User: The target is the bacterial Sigma 54 modulation/S30EA-like ribosomal protein.

Target sequence: MRLIGIGMKIHVDGDARAQLREQFDAVMEELLFLEARDKIIMDPAVSVDLAAGDMEIEVAVHAETAEEGERIARREIERALEDAGKQSSHMHYVNSGNHSELLEPA

Starting binder: MIDVNANLRFRKSPPRLAEVTVNVEDPDTGRSVDVSASGSLPDANGKVTADALLELVRDEIKAAVEEVIRASGSSRDDVRYAGDLDVDD

Here is the predicted structure of the unmutated complex.
Amino acid sequence: MRLIGIGMKIHVDGDARAQLREQFDAVMEELLFLEARDKIIMDPAVSVDLAAGDMEIEVAVHAETAEEGERIARREIERALEDAGKQSSHMHYVNSGNHSELLEPA
Amino acid sequence: MIDVNANLRFRKSPPRLAEVTVNVEDPDTGRSVDVSASGSLPDANGKVTADALLELVRDEIKAAVEEVIRASGSSRDDVRYAGDLDVDD
Repeated sequence: MRLIGIGMKIHVDGDARAQLREQFDAVMEELLFLEARDKIIMDPAVSVDLAAGDMEIEVAVHAETAEEGERIARREIERALEDAGKQSSHMHYVNSGNHSELLEPA
Repeated sequence: MIDVNANLRFRKSPPRLAEVTVNVEDPDTGRSVDVSASGSLPDANGKVTADALLELVRDEIKAAVEEVIRASGSSRDDVRYAGDLDVDD
């Protein structure tokens, strides 16, 4: 098992950009909730660029490979996004990229 | 046209860190001002919100907009705030 940092970038579509601040709040709240409840993701972070409509969600997970870590993190982040959309309405997005990074020293 | 954009970030890792970066730019003249702040947020009893992050720099944003207006010869009517960014007077 290794500690792997995973980032997922999403792009929030047209009309939903009017609620980016509310969506930022809702996504972070759900990530913190899932971290505490399931203890699968660790150290969540969220960022948003208001002009671009881009949001990035970062978490750390334990996994044997970057591919496994990305799969675990993607599942948890997508759950957080789905739950945030139920609360903040109109979360319409597309995944625009994923990345991973080994967080342990080489 | 003067574009005002904000990038907001919150991370949980110790210390809890809020970061806000705002760019005020007139692409026609190349004039721009960057504003940023970061800070630790209180313990988990309060929600971390985008409004709390923007409050860190609200006065600095207003000052940056006025400076770019002055430097570019523009009008307050030529300012466009990205997304749902709002800076109350």

Expert: Every interface and binding change described here is predicted by a computational model, not measured.

User: The first design makes I2V, F10M and R11S. Binder I2 has no steady contact, F10 touches target M28 and pairs backbones with V46, and R11 touches target A45. What happens?

Expert: The predicted effect is neutral, so the starting binder remains the current lead. M10 adds target F24 and S11 keeps A45, without evident benefit.

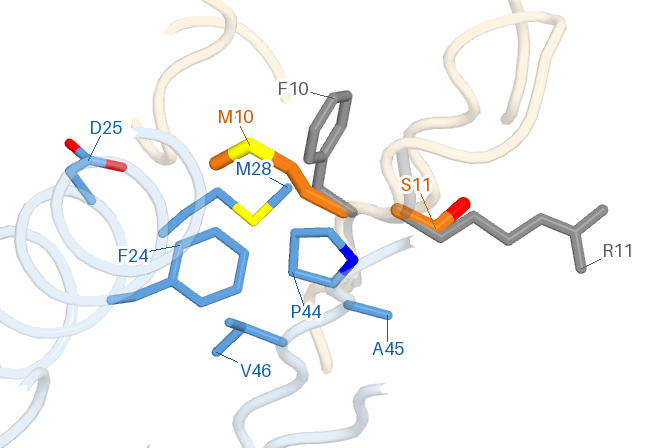
F10M and R11S near target F24, M28 and A45, with old side chains gray, new ones orange and target residues blue. Only one of the repeated predictions is pictured each time, with dashes for its possible hydrogen bonds; the discussion ignores those that don't recur across predictions.

User: What about L8I, S13M, L53F and D84W? Both leucines touch target F24, S13 grazes D43, and loop residue D84 forms hydrogen bonds and a salt bridge around target R21.

Expert: The predicted effect is strongly negative. W84 trades that polar network for target L50, and F53 leaves F24, while I8 keeps F24 and M13 meets D43. The losses at binder positions 53 and 84 may both contribute.

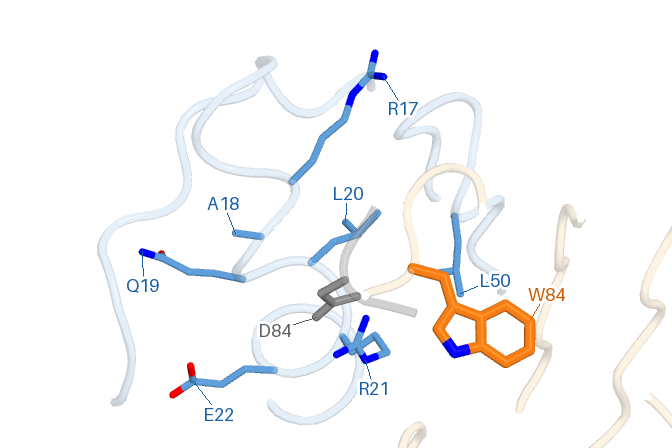
D84W near target A18, R21 and L50.

User: And L8E, K12I and D51T? L8 lies against target F24 and V48, while K12 and D51 form salt bridges with target E35 and R21.

Expert: Here the prediction is negative. The binder's first strand slides along the target: E8 reaches target R21 and L50, I12 meets F24 and M28, and T51 has no steady partner. Placing a charge in a hydrophobic site may drive the shift.

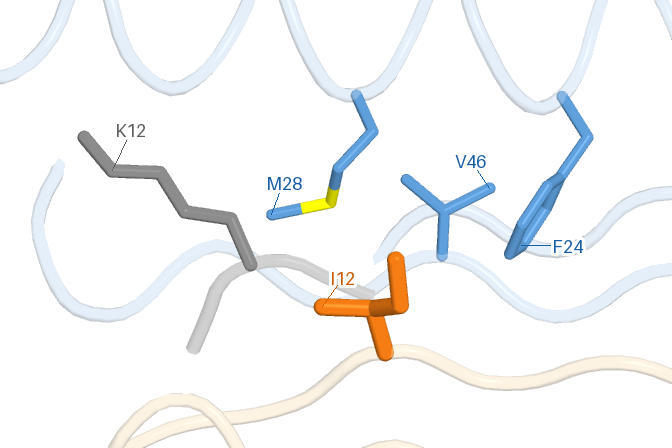
K12I near target F24, M28 and V46, with the old binder laid onto the new pose.

User: How do N5P and S13P fare? N5 hydrogen-bonds to target D49 and A51, and S13 grazes D43.

Expert: Their predicted effect is strongly negative, and no reliable binding arrangement emerges. Proline lacks a backbone amide hydrogen and restricts the chain, so it may disrupt strand pairing.

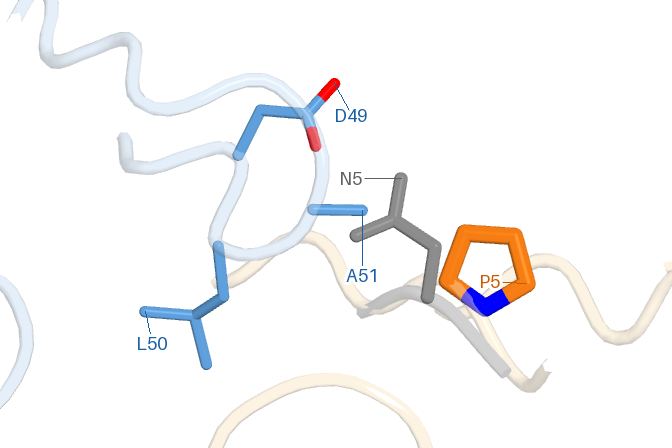
N5P near target D49, L50 and A51.

User: Consider F10L, K12R, S13G and L54F. F10 touches target M28, K12 touches L32, E35 and P44, and S13 and L54 brush target D43 and R21.

Expert: This design has a negative predicted effect. L10 adds target F24, R12 keeps the salt bridge and F54 meets R21 and L50, but binder L85 loses target L50. Crowding by F54 or flexibility at G13 could be responsible.

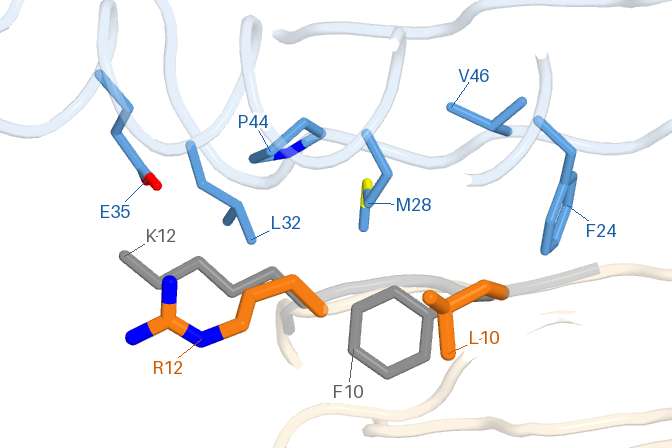
K12R and F10L near target F24, M28, L32 and E35.

User: What of K12A and A37G? K12 bridges to target E35 from a loop, while A37, in the binder's third strand, has no steady contact.

Expert: The predicted effect is positive, making this the current lead. A12 keeps the backbone bond to target P44 and touches D43, and binder V48 reaches target M28. The salt bridge appears dispensable, though neither substitution can be credited alone.

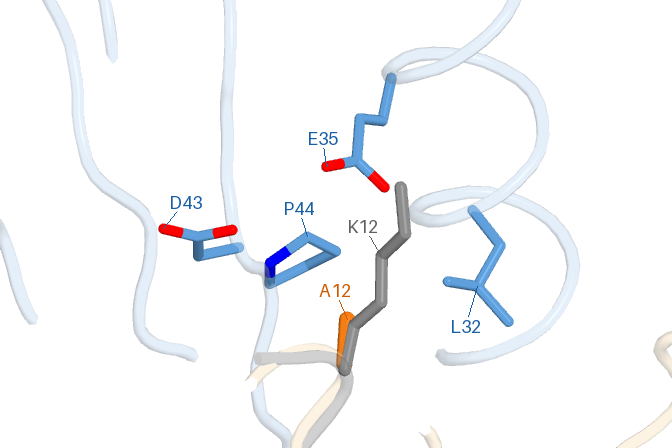
K12A near target L32, E35, D43 and P44.

User: On that background, what do F10L, A82R and D84S do? F10 touches target M28, A82 touches L50 and A51, and D84 bridges to R21.

Expert: They give a strongly negative prediction. L10 adds target F24, but S84 loses the salt bridge and R82 sits near target R17. A more positive loop probably suits these target arginines poorly.

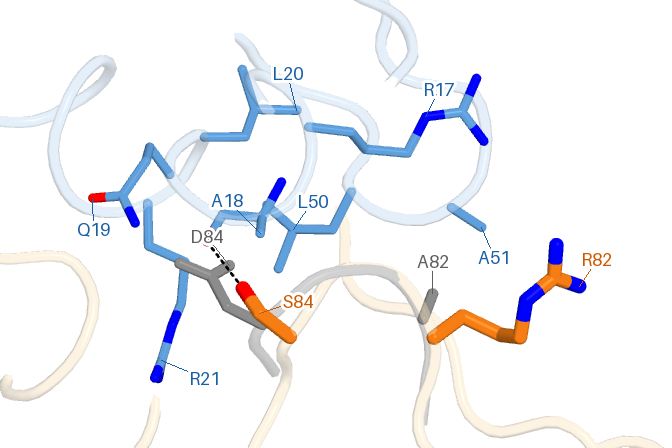
D84S and A82R near target R17, A18, R21 and A51.

User: And F10M, R11S and S13A, where the old residues touch target M28, A45 and D43, respectively?

Expert: The effect is predicted to be positive, and this becomes the current lead. Those contacts persist, M10 adds target F24, and binder R9 gains a hydrogen bond to target S47. F10M and R11S were neutral alongside I2V, so the gain may depend on A13 or the inherited substitutions.

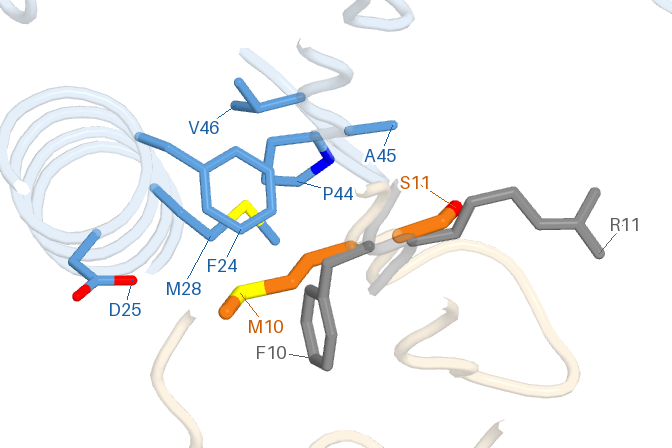
F10M and R11S near target F24, M28 and A45.

User: Suppose S11R and A13S restore the original residues. S11 touches target A45, and A13 touches D43.

Expert: That has a negative predicted effect. Both contacts remain and binder D84 regains hydrogen bonds, but R9 loses its bond to target S47. With M10 unchanged, position 11, 13 or both appear to matter.

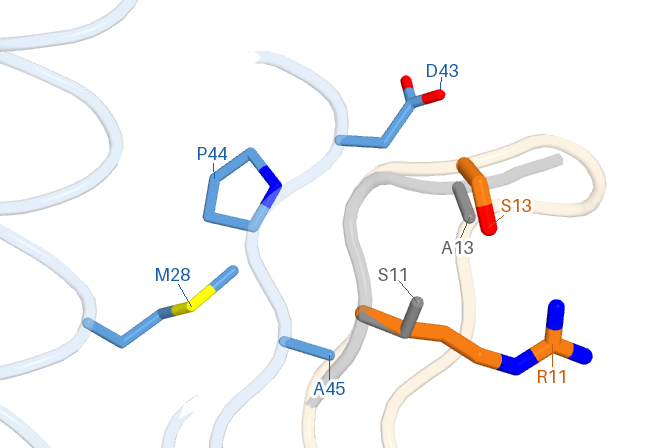
S11R and A13S near target D43, P44 and A45.

User: What about M10A, A13S and A50L? M10 touches target F24 and M28, A13 touches D43, and helix residue A50 touches target R21, F24 and D25.

Expert: A large negative effect is predicted. A10 retains only its backbone bond, S13 bonds to target E35, and binder L50 keeps the alanine's contacts. Binder L8 also loses target F24, so reduced hydrophobic packing is a likely cause.

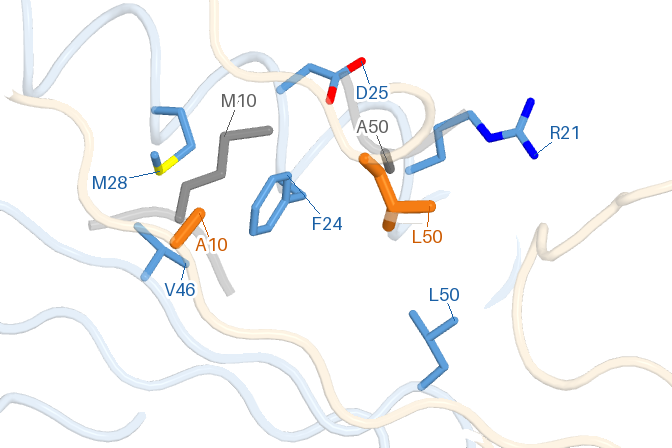
M10A and A50L near target R21, F24, D25 and M28.

User: How about L8N and A12Y? L8 touches target F24 and V48, and A12 touches D43 and P44.

Expert: The prediction is essentially unchanged, and the current lead stays. N8 keeps the leucine's partners, while Y12 adds target M28 and L32. Both may be tolerated, or their effects may cancel.

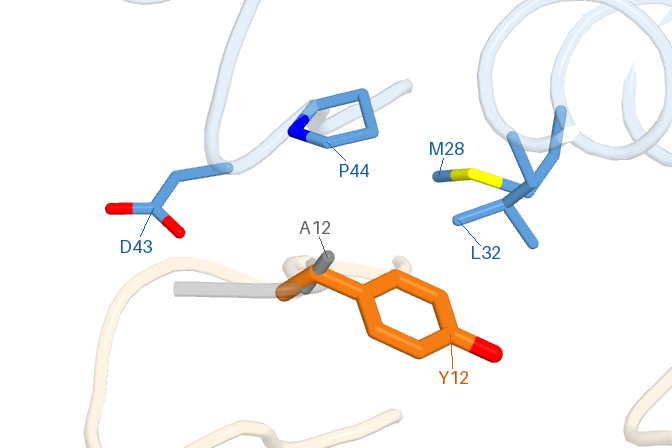
A12Y near target M28, L32, D43 and P44.

User: And A12S with D84G? A12 pairs backbones with target P44, while D84 now touches target A18 and bonds to R21 through its own backbone.

Expert: The predicted effect is neutral, so neither is kept. S12 adds a hydrogen bond to target P44, and G84 preserves the backbone bond. The aspartate, no longer in a salt bridge, seems expendable here.

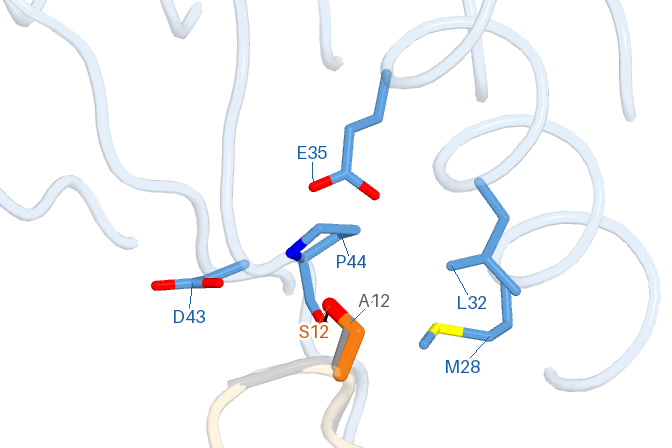
A12S near target D43 and P44.

User: What follows from A6M and M10F? A6 pairs with target L50, and M10 spans F24 and M28.

Expert: The predicted effect is negative. M6 keeps its pairing, but binder F10 and L8 both miss target F24, and binder N5 loses its hydrogen bonds. Flexible methionine may fit position 10 better, although A6M could share the blame.

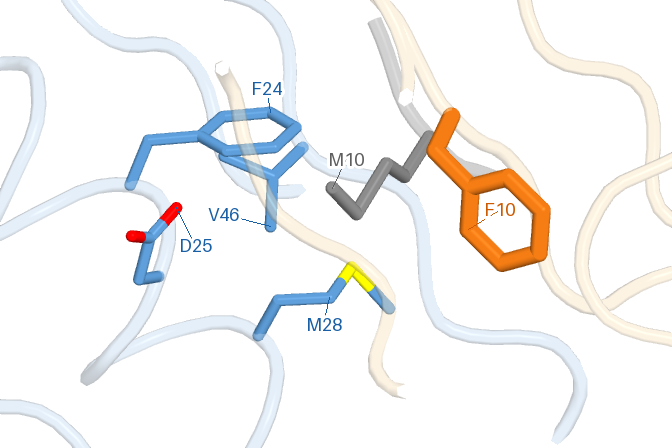
M10F near target F24, M28 and V46.

User: Consider I2V, L53M, L56A and L85M. L85 grazes target R21, and the others currently have no steady contact.

Expert: With a positive predicted effect, this becomes the current lead. M53 reaches target F24 from the helix, M85 rests against target R21 and L50, and binder L8 gains L50 too. The methionines plausibly fill out the hydrophobic interface, though neither is tested alone.

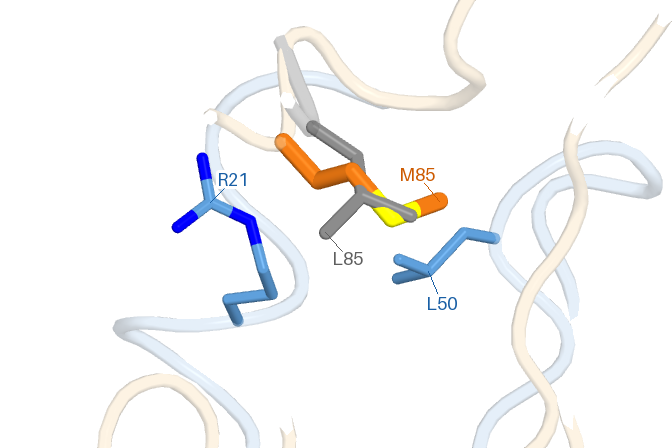
L85M near target R21 and L50.

User: What about A12I, A13R, A50Q and M85F? A12 and A13 touch target D43, while A50 and M85 touch target R21.

Expert: Together their predicted effect is strongly negative. I12 adds target M28 and L32, R13 bridges to E58 and E101, Q50 bonds to R21, and F85 keeps its partners. However, binder K47 and G83 lose their links to target E29 and R21, suggesting that the extra bulk disturbs the fit.

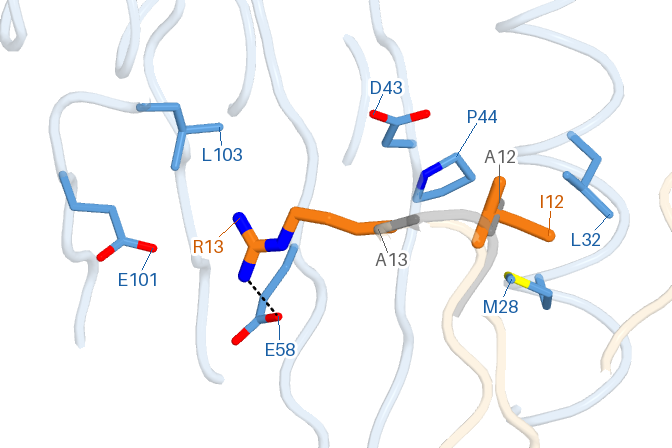
A12I and A13R near target M28, L32, E58 and E101.

User: And N5L, A6Q, L8K and R9E? These strand residues contact target D49, L50, F24 and E58, respectively.

Expert: The prediction is strongly negative, with no dependable placement of the binder. Plausibly, L5 forfeits hydrogen bonds, K8 brings charge into a hydrophobic patch and E9 repels target E58.

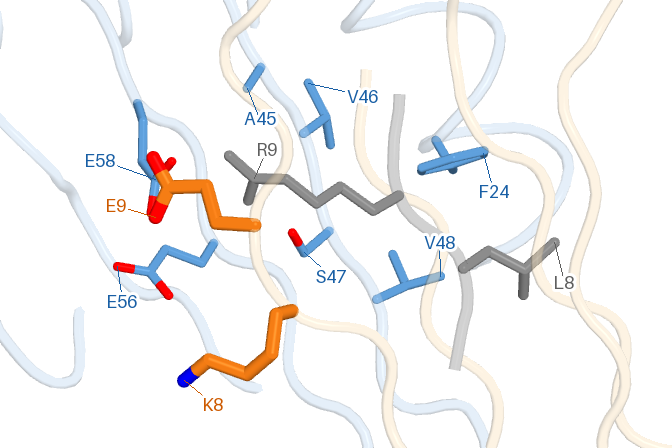
L8K and R9E laid onto the earlier pose, near target F24, V48 and E58.

User: How do N5D and A13G fare? N5 hydrogen-bonds to target D49 and A51, and A13 touches D43.

Expert: A negative effect is predicted. D5 keeps the bond to target A51 but faces the like charge of D49, while G13 only skims D43. Repulsion and lost packing may both contribute.

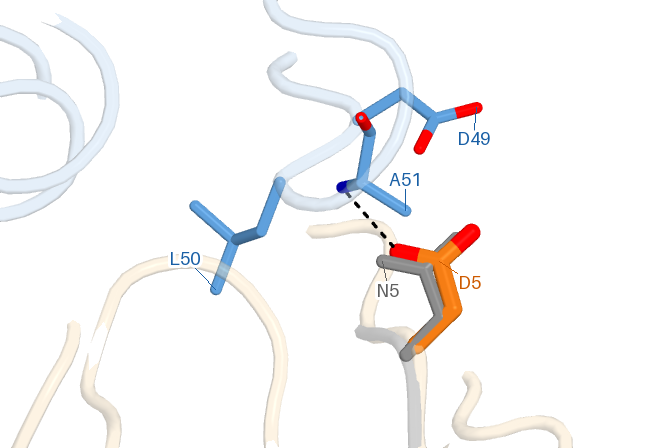
N5D near target D49, L50 and A51.

User: What of R9H, A82V, G83A and D84M? R9 bonds to target S47 and E58, A82 touches L50 and A51, and the G83 and D84 backbones bond to target R21.

Expert: Their predicted effect is negative. H9 keeps target S47 but loses the salt bridge. A83 gains target L50, V82 loses it, and M84 gives up its R21 bond. The lost polar contacts probably matter.

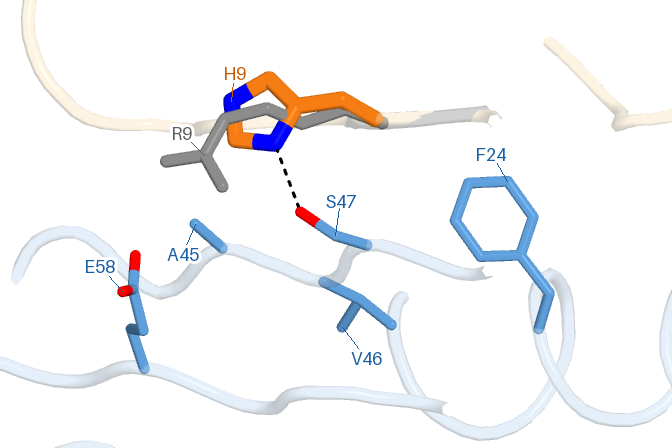
R9H near target S47 and E58.

User: Which design is best overall, and what does this target want?

Expert: The best carries I2V, F10M, R11S, K12A, S13A, A37G, L53M, L56A and L85M, with a strongly positive predicted effect relative to the start.

Its sequence: MVDVNANLRMSAAPPRLAEVTVNVEDPDTGRSVDVSGSGSLPDANGKVTADAMLEAVRDEIKAAVEEVIRASGSSRDDVRYAGDMDVDD

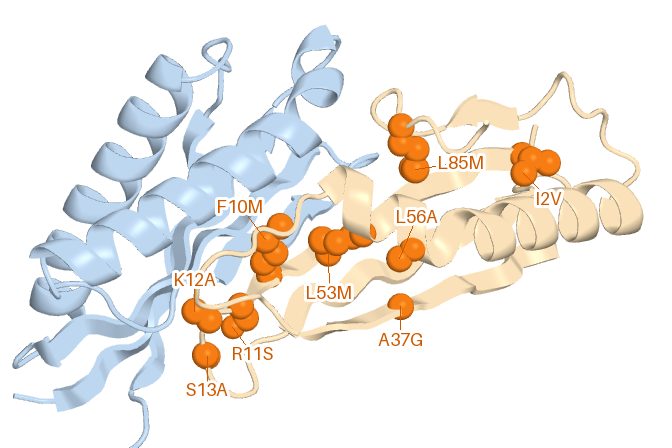
The final complex, target pale blue and binder pale orange, with changed side chains as orange spheres.

The predictions favor a binder strand whose positions 6, 8, 10 and 12 pair backbones with target L50, V48, V46 and P44. Binder L8, M10, M53 and M85 supply hydrophobic side chains to the patch formed by target F24, M28 and L50. Neutral, polar N5 suits target D49, and positive R9 suits target E58. Small residues are favored at binder positions 11 to 13, though one design tolerates tyrosine at 12. Target R21 is held by binder D51 and the backbone at 83 and 84.

Judging from combined substitutions, the predictions disfavor prolines at the strand's ends, charge at 8, alanine at 10, acids at 5 or 9, arginine at 82, and bulk at 50 or 84.